# An antibody Fv against a HeH/LEM domain-containing protein

The starting design was an antibody Fv whose heavy and light chains both rested against loops and strands of a HeH/LEM domain-containing protein. All structures and outcomes here were computed, not measured.

Target: MPKVYVDKGTVIHKGQAYFRQSLDLTQEEYENVKDLVTVEDATETTEKSYKDLDVEELKALVEEKGLEVVATGKNGAVKADYVKALEAAAE

Starting design: VH: QVQLVQSGAEVKKPGASVKVSCKASGYTFTNYFINWMRQAPGQGLEWMGWIYTNYGITTYADKFQGRVTFTLDTSISTAYMELSRLRSDDTAVYYCARAGIYLSLAEIFDIWGQGTLVTVSS VL: DVVMTQSPLSLPVTLGQPASISCRSSQSLVTRGGYSELHWYLQKPGQSPQLLIYEASNRFSGVPDRFSGSGSGTDFTLKISRVEAEDVGVYYCMQQIQLPPTFGQGTKLEIK

Modelled complex:
């Protein structure tokens, strides 16, 4: 469940206004206010969309998490190999 | 067509209270913030606080905390600002302004009332 | 509170000439998402303020394209490419990176 920071405008949640403040949302609630917030706890964010990152970002995440990558390319690991490792670790 | 119309000018003595109304028309009153500002003669603008027109959630600027109260009458699309224990340095034009909670309008005042002059003198 | 400092405070301009107004903040106005919470208002003589520019550089609906805003961080500029008679008034910058929102002192633009 993402913890978010209200970075733009104000979020009204359960009868309260959040301005430049953090709150915990369900995934569904987060999707409704996505344009107003930033996610604060990246380690709790299961990034199902790793495919949207570039290969340098993926390498950094793999190194940070200490993951093993199985290379399938002729000249080493390709983008899909990094994505597969990250998605497997998130499960 | 979208407008905020405020109550007329007031003359008050020190120690009294004043209540300024701000009537909305041309849009759905709920789901917006009404902000209150004031402008002393020949001076700049000062924010006093806001009220969310659904639920009546308020935030008051620290300077006015304890002296200002924002209220609503949603049946007539009207917001009120009451300032108590008036002093001569409360003489100013008081403005209400609309701000939305949606992305591009949430922190900007896109519609302003015409202003209400409040004069505090002995 | 964030202090907003405008320069100049008085700006006499010849009709048809450009004008430039500076706004400086005591701290960064950039959000985590990279937006600047800096807005410009014009108060024409005898009127309430009206929104001109939001988030440093976006013109509000109906604002002529001779108005432009720029800047980031703590230094912001409003420019008028060719001043018209209807541009007379007091220009205010405002921040809302935090509460309370605060305004600059105002810049009075006059036709000389």
């Amino acid at each position: 469940m993402p913890k978010v920071y209200v970075d733009k405008g104000t979020v009204i949640h359960k009868g309260q206004a959040y301005f430049r403040q953090s709150l915990d949302l369900t995934q569904e609630e987060y999707e409704n206010v996505k344009d107003l917030v930033t996610v604060e706890d990246a380690t709790e964010t299961t990034e199902k969309s790793y495919k949207d990152l570039d290969v340098e970002e993926l390498k950094a995440l793999v190194e940070e998490k200490g993951l093993e990558v199985v290379a399938t390319g002729k000249n080493g690991a390709v983008k899909a190999d990094y994505v597969k490792a990250l998605e497997a670790a998130a499960e | 067509q979208v407008q905020l119309v405020q109550s007329g000018a007031e003359v008050k003595k020190p120690g009294a209270s004043v209540k300024v109304s701000c009537k909305a028309s041309g849009y759905t009153f709920t789901n917006y913030f009404i902000n209150w500002m004031r402008q002393a003669p020949g001076q700049g603008l000062e924010w006093m606080g806001w009220i969310y027109t659904n639920y009546g959630i308020t935030t008051y600027a620290d300077k006015f905390q304890g002296r200002v109260t924002f209220t609503l009458d949603t049946s007539i699309s009207t917001a009120y600002m009451e300032l108590s224990r008036l002093r001569s340095d409360d003489t100013a034009v008081y403005y209400c302004a609309r701000a939305g909670i949606y992305l591009s309008l949430a922190e900007i005042f896109d519609i302003w009332g015409q202003g209400t002059l409040v004069t505090v003198s002995s | 509170d964030v202090v907003m400092t405008q320069s100049p405070l008085s700006l006499p301009v010849t009709l048809g000439q450009p004008a430039s107004i500076s706004c400086r903040s005591s701290q960064s106005l950039v959000t985590r998402g990279g937006y600047s919470e800096l807005h410009w208002y014009l108060q024409k003589p005898g009127q309430s303020p009206q929104l001109l520019i939001y988030e440093a550089s976006n013109r509000f609906s109906g604002v002529p394209d001779r108005f432009s805003g720029s800047g980031s961080g703590t230094d912001f500029t409003l420019k008028i490419s060719r001043v018209e008679a209807e541009d007379v008034g007091v220009y205010y910058c405002m921040q809302q990176i935090q509460l309370p929102p605060t305004f600059g002192q105002g810049t009075k633009l006059e036709i000389k």

Numbering is sequential along each chain. Binder residues are marked heavy or light, and all others belong to the target.

Light CDR-L1 hydrogen-bonded to D7, light E55 paired with K8, and light E37 and heavy E107 formed salt bridges with R20. Heavy F33 lay against T10, heavy Y52 against I12, and light CDR-L3 against F19. Each variant was made from, and compared with, the parent sequence, the best design so far.

## CDR-L1 and neighbouring loops

Light R32N with light I97E was predicted to destabilize the complex. The arginine had lain against Y5 and paired with E40, a salt bridge asparagine cannot make, while light I97 had bonded to R20 through its backbone. The variant could not be placed reliably, leaving its contacts unknown.

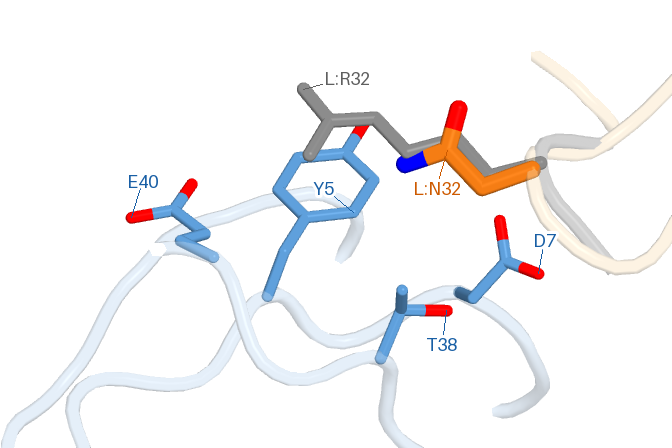
Light R32N beside Y5, D7 and E40, with the old side chain gray, the new one orange and target residues blue. In every panel, a dashed line is a polar contact in that particular model; the discussion ignores those that don't recur across predictions.

With heavy L103V and light G33F, the binder was expected to bind worse. The leucine had contacted K8 and L36, and the glycine backbone had bonded to D7. No dependable model showed how either replacement sat.

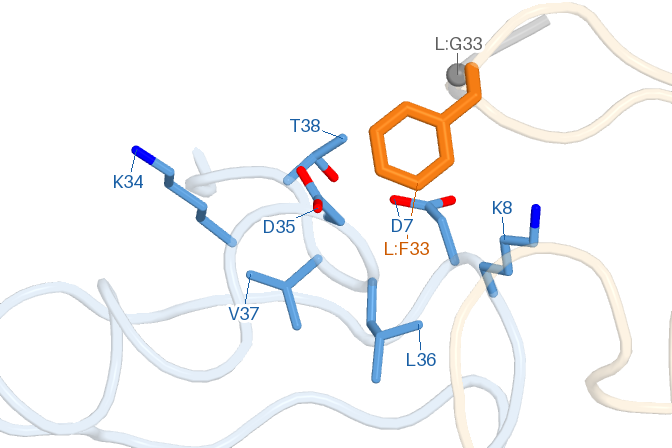
Light G33F near D7, K8 and K34 through T38.

Predicted binding dropped with heavy I101V and light T31A. The isoleucine had only grazed T10, I12 and L36, whereas the threonine had hydrogen-bonded to D7. Losing that hydroxyl may have mattered, although the new arrangement was uncertain.

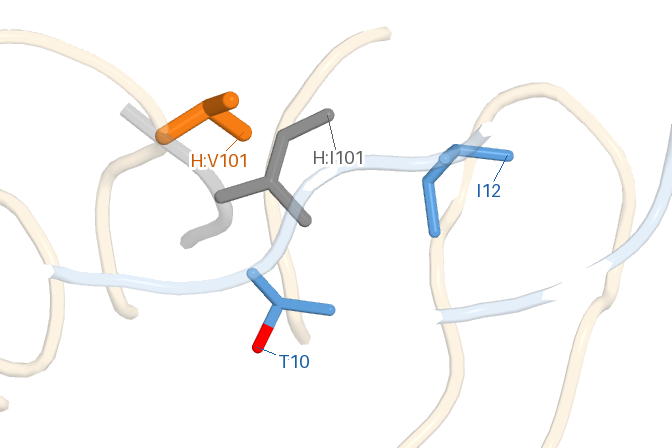
Heavy I101V beside T10 and I12.

Heavy Y52W and A106H with light T31K and Q96Y were predicted to destabilize the complex greatly. All four enlarged side chains, which had faced I12, G9, D7 and F19 respectively. Crowding was possible, but no trustworthy structure confirmed it.

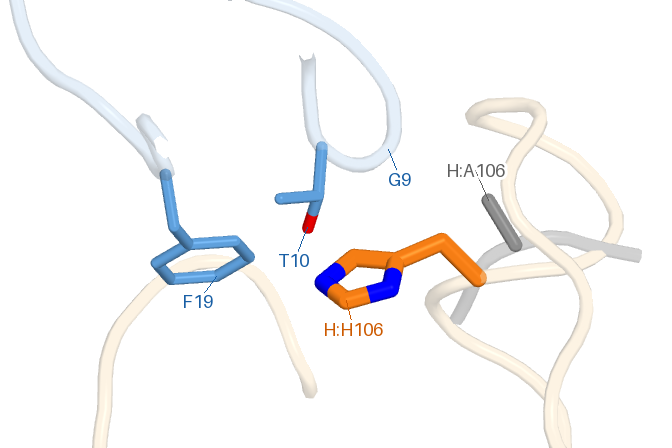
Heavy A106H near G9, T10 and F19, overlaid on the parent's pose.

## The heavy loops along K8 to F19

With heavy I101P and L103G, the binder was expected to bind better, and this became the parent sequence. Proline settled against T10 and formed a backbone-to-backbone hydrogen bond with it, while glycine gave up leucine's packing against K8 and L36. A rigid residue near a flexible one may have favorably reshaped CDR-H3, though neither was tested alone.

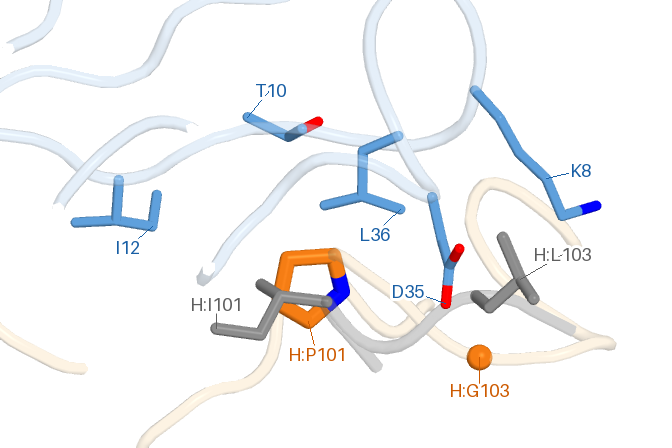
Heavy I101P and L103G among K8, T10, I12 and L36.

Computed binding dropped sharply with heavy Y52W and light Q98M. The tyrosine had rested on I12, and the glutamine had merely brushed F19. As in the earlier variant carrying heavy Y52W, no reliable placement emerged, hinting that the larger ring fitted poorly.

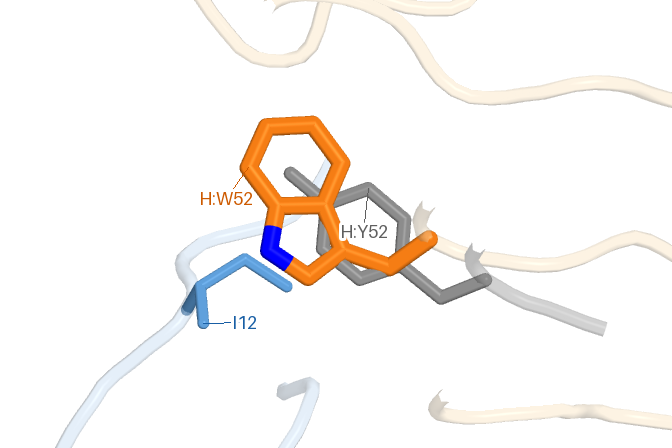
Heavy Y52W beside I12.

Heavy W50M, Y52N and I57V with light G33R destabilized the modelled complex. Heavy position 50 traded F19 for T10, and the smaller heavy N52 and V57 both touched I12. The arginine added hydrogen bonds to the backbone of K34, D35 and V37. These gains may not have repaid the loss of two aromatic side chains.

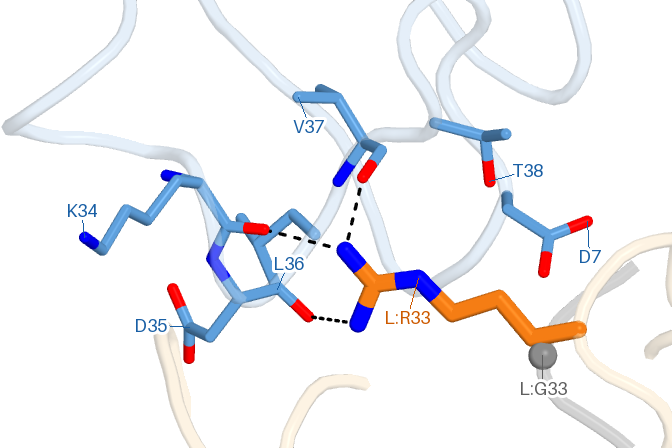
Light G33R near D7 and K34 through T38.

With heavy Y102G, E107G and I108V plus light Q96N, the binder was expected to bind far worse. The glycines removed a ring that had met L36 and a carboxylate that had paired with R20, and may have left CDR-H3 too flexible. Light position 96, beside F19, was also shortened. The new contacts could not be established.

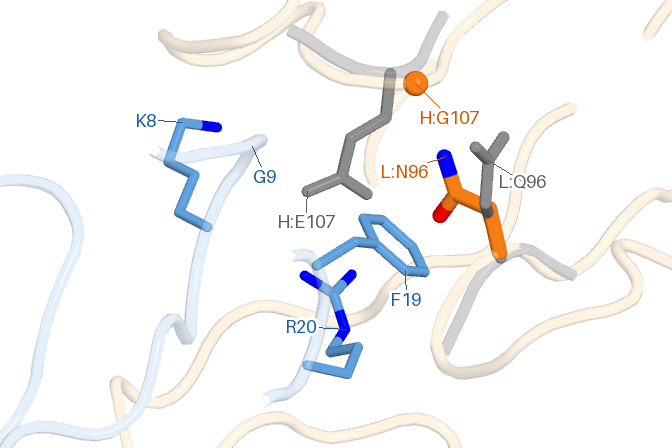
Heavy E107G and light Q96N near G9, F19 and R20, overlaid on the parent's pose.

Predicted binding rose with heavy E107N and light L99E, and both were carried forward. Asparagine stayed against G9 and exchanged the R20 salt bridge for a hydrogen bond to T10, whose hydroxyl may suit a neutral amide. Light E37 gained packing against R20. Light E99 kept its contact with F19, while light Q96 lost its own.

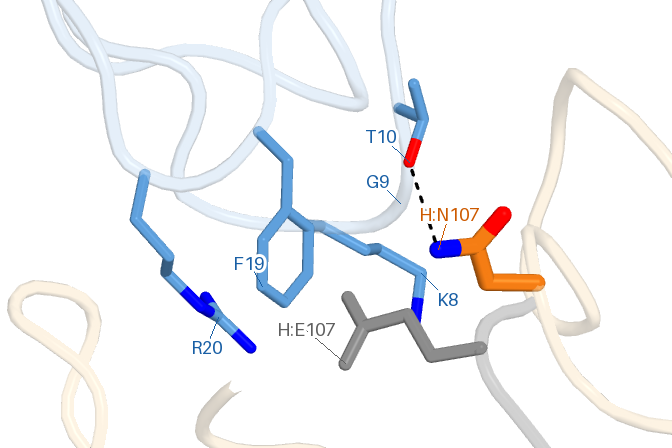
Heavy E107N among G9, T10, F19 and R20.

Heavy G103W with light R32Y was predicted to destabilize the complex. Tryptophan only skimmed the region around L36, and heavy S104 lost its backbone bond to K8. Tyrosine retained Y5 and D7 and reached the D41 backbone, but surrendered the E40 salt bridge. Either loss could have contributed.

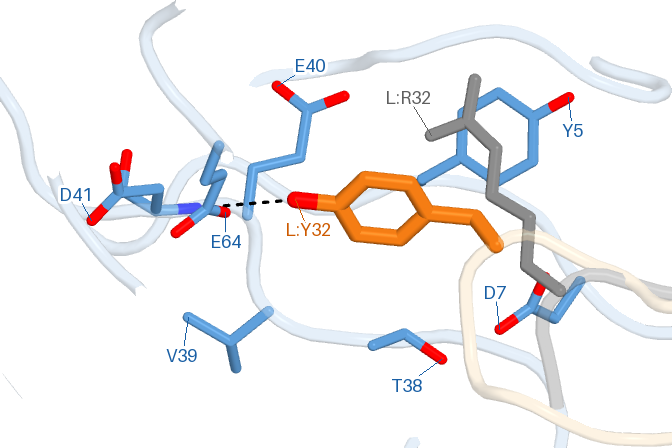
Light R32Y beside Y5, D7, E40 and D41.

With heavy Y52Q, P101F and A106Y plus light Q98L, much weaker binding was expected. The mutations removed the ring against I12 and put large rings where compact residues had bordered T10 and K8. CDR-H3 may have lacked room, but the model was too uncertain to tell.

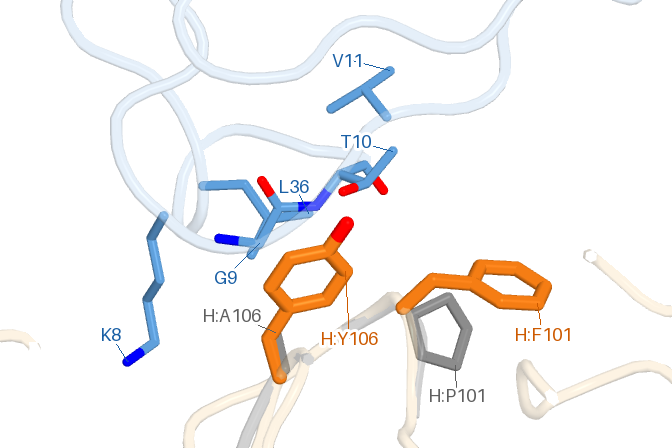
Heavy A106Y and P101F near K8, T10 and L36, overlaid on the parent's pose.

## Around D7 and R20

Modelled binding dropped with heavy S104Y and N107T plus light Q96D and I97H. Histidine added a hydrogen bond to R20, but light position 96 lost its backbone bond there. The heavy mutations also gave up bonds to K8 and T10, probably loosening the hold on that target loop.

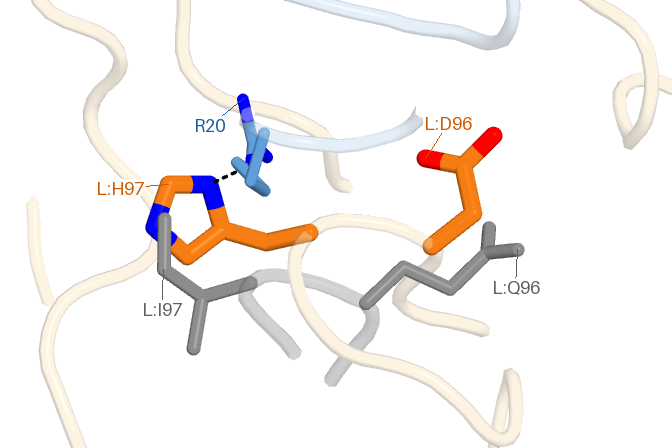
Light I97H and Q96D beside R20.

Heavy Y55E with light Y35R, Q96D and Q98E was predicted to stabilize the complex, giving a new parent sequence. Arginine preserved the tyrosine's contacts and added a salt bridge to D7, which may have outweighed its nearness to the positive K8 and R20. Light D96 met F19 and this time kept the backbone bond to R20. Both new glutamates made only glancing contact.

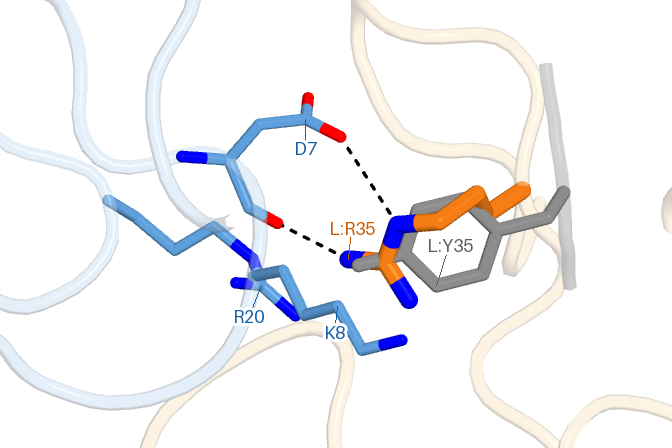
Light Y35R among D7, K8 and R20.

With heavy A106V and N107Y plus light T31F and R35Y, the binder was expected to bind far worse. The Fv shifted on the target. Light F31 touched D7 without hydrogen-bonding, light Y35 made no lasting contact, and CDR-H3 lost its bonds to K8 and T10. New packing apparently could not replace this polar network.

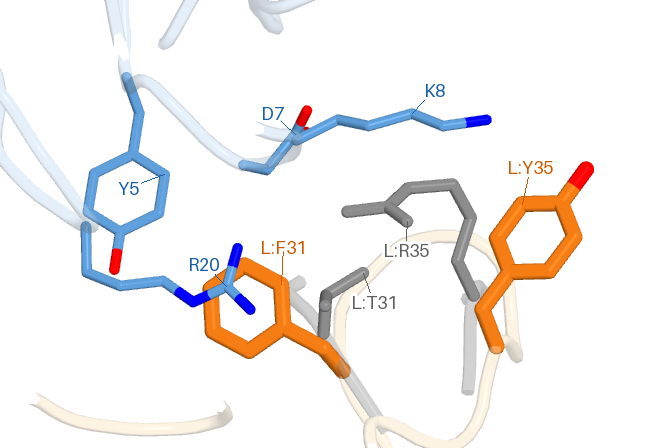
Light T31F and R35Y near Y5, D7, K8 and R20.

## The surface around T10

Predicted binding dropped steeply with heavy F33W and E55A. Tryptophan met T10 and I12 as phenylalanine had, and alanine lost only faint contacts with I12 and G15. The contacts did not explain so large a change.

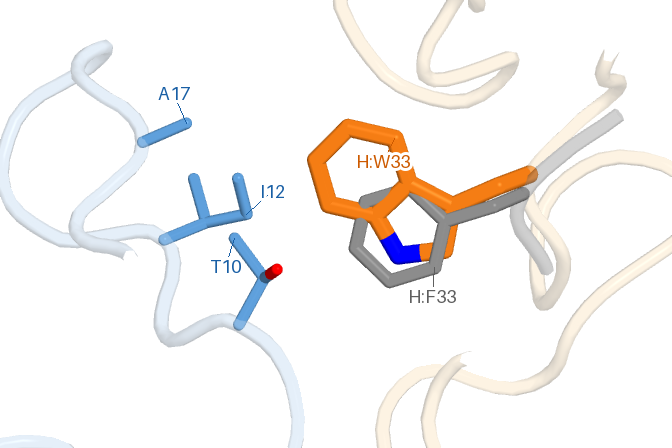
Heavy F33W beside T10, I12 and A17.

Heavy P101G, Y102F and N107F with light I97L greatly destabilized the computed complex. Heavy F107 lay against F19 instead of G9 and T10, and CDR-H3 also let go of K8 and L36. Light position 97 kept its backbone bond to R20, suggesting that the damage lay in the heavy loop.

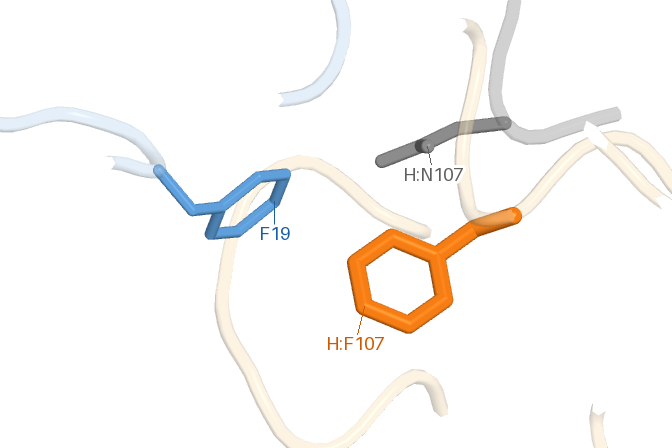
Heavy N107F beside F19, with the parent overlaid on the variant's pose.

## The interface as a whole

The best design combined heavy Y55E, I101P, L103G and E107N with light Y35R, Q96D, Q98E and L99E. It was predicted to bind far better than the start, with moderate confidence in its modelled interface.

Final design: VH: QVQLVQSGAEVKKPGASVKVSCKASGYTFTNYFINWMRQAPGQGLEWMGWIYTNEGITTYADKFQGRVTFTLDTSISTAYMELSRLRSDDTAVYYCARAGPYGSLANIFDIWGQGTLVTVSS VL: DVVMTQSPLSLPVTLGQPASISCRSSQSLVTRGGRSELHWYLQKPGQSPQLLIYEASNRFSGVPDRFSGSGSGTDFTLKISRVEAEDVGVYYCMQDIEEPPTFGQGTKLEIK

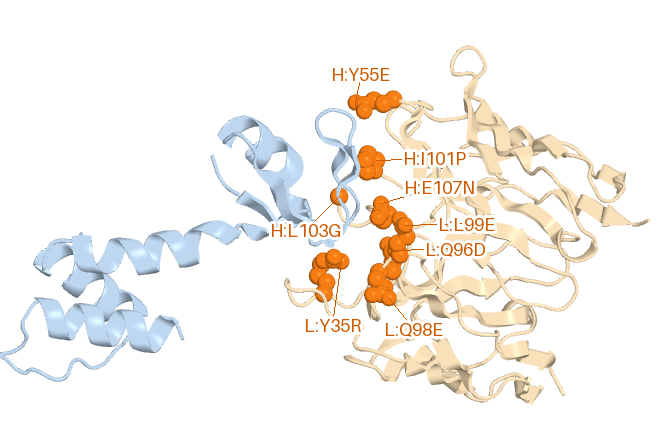
The final complex, with the target pale blue, the binder pale orange and mutated side chains as orange spheres.

Because mutations always came in groups, preferences at single positions remained inferences. The predictions favored a polar grip on the target loop from D7 to T10. Light T31, R32, G33 and R35 surrounded D7 with hydrogen bonds, the arginines supplying positive charge for E40 and D7. Acidic light E55 and E37 answered K8 and R20, and the backbone of light positions 96 and 97 also held R20.

In CDR-H3, they favored compact heavy P101, G103, S104 and A106, with heavy Y102 against L36 and the amide of heavy N107 bonded to T10. Heavy F33, Y52 and I57 provided aromatic and aliphatic cover for I12. The predictions disfavored variants that put large rings at the compact CDR-H3 positions or heavy 107, replaced heavy F33 or Y52, or removed the hydroxyl of light T31 or the charge of light R32.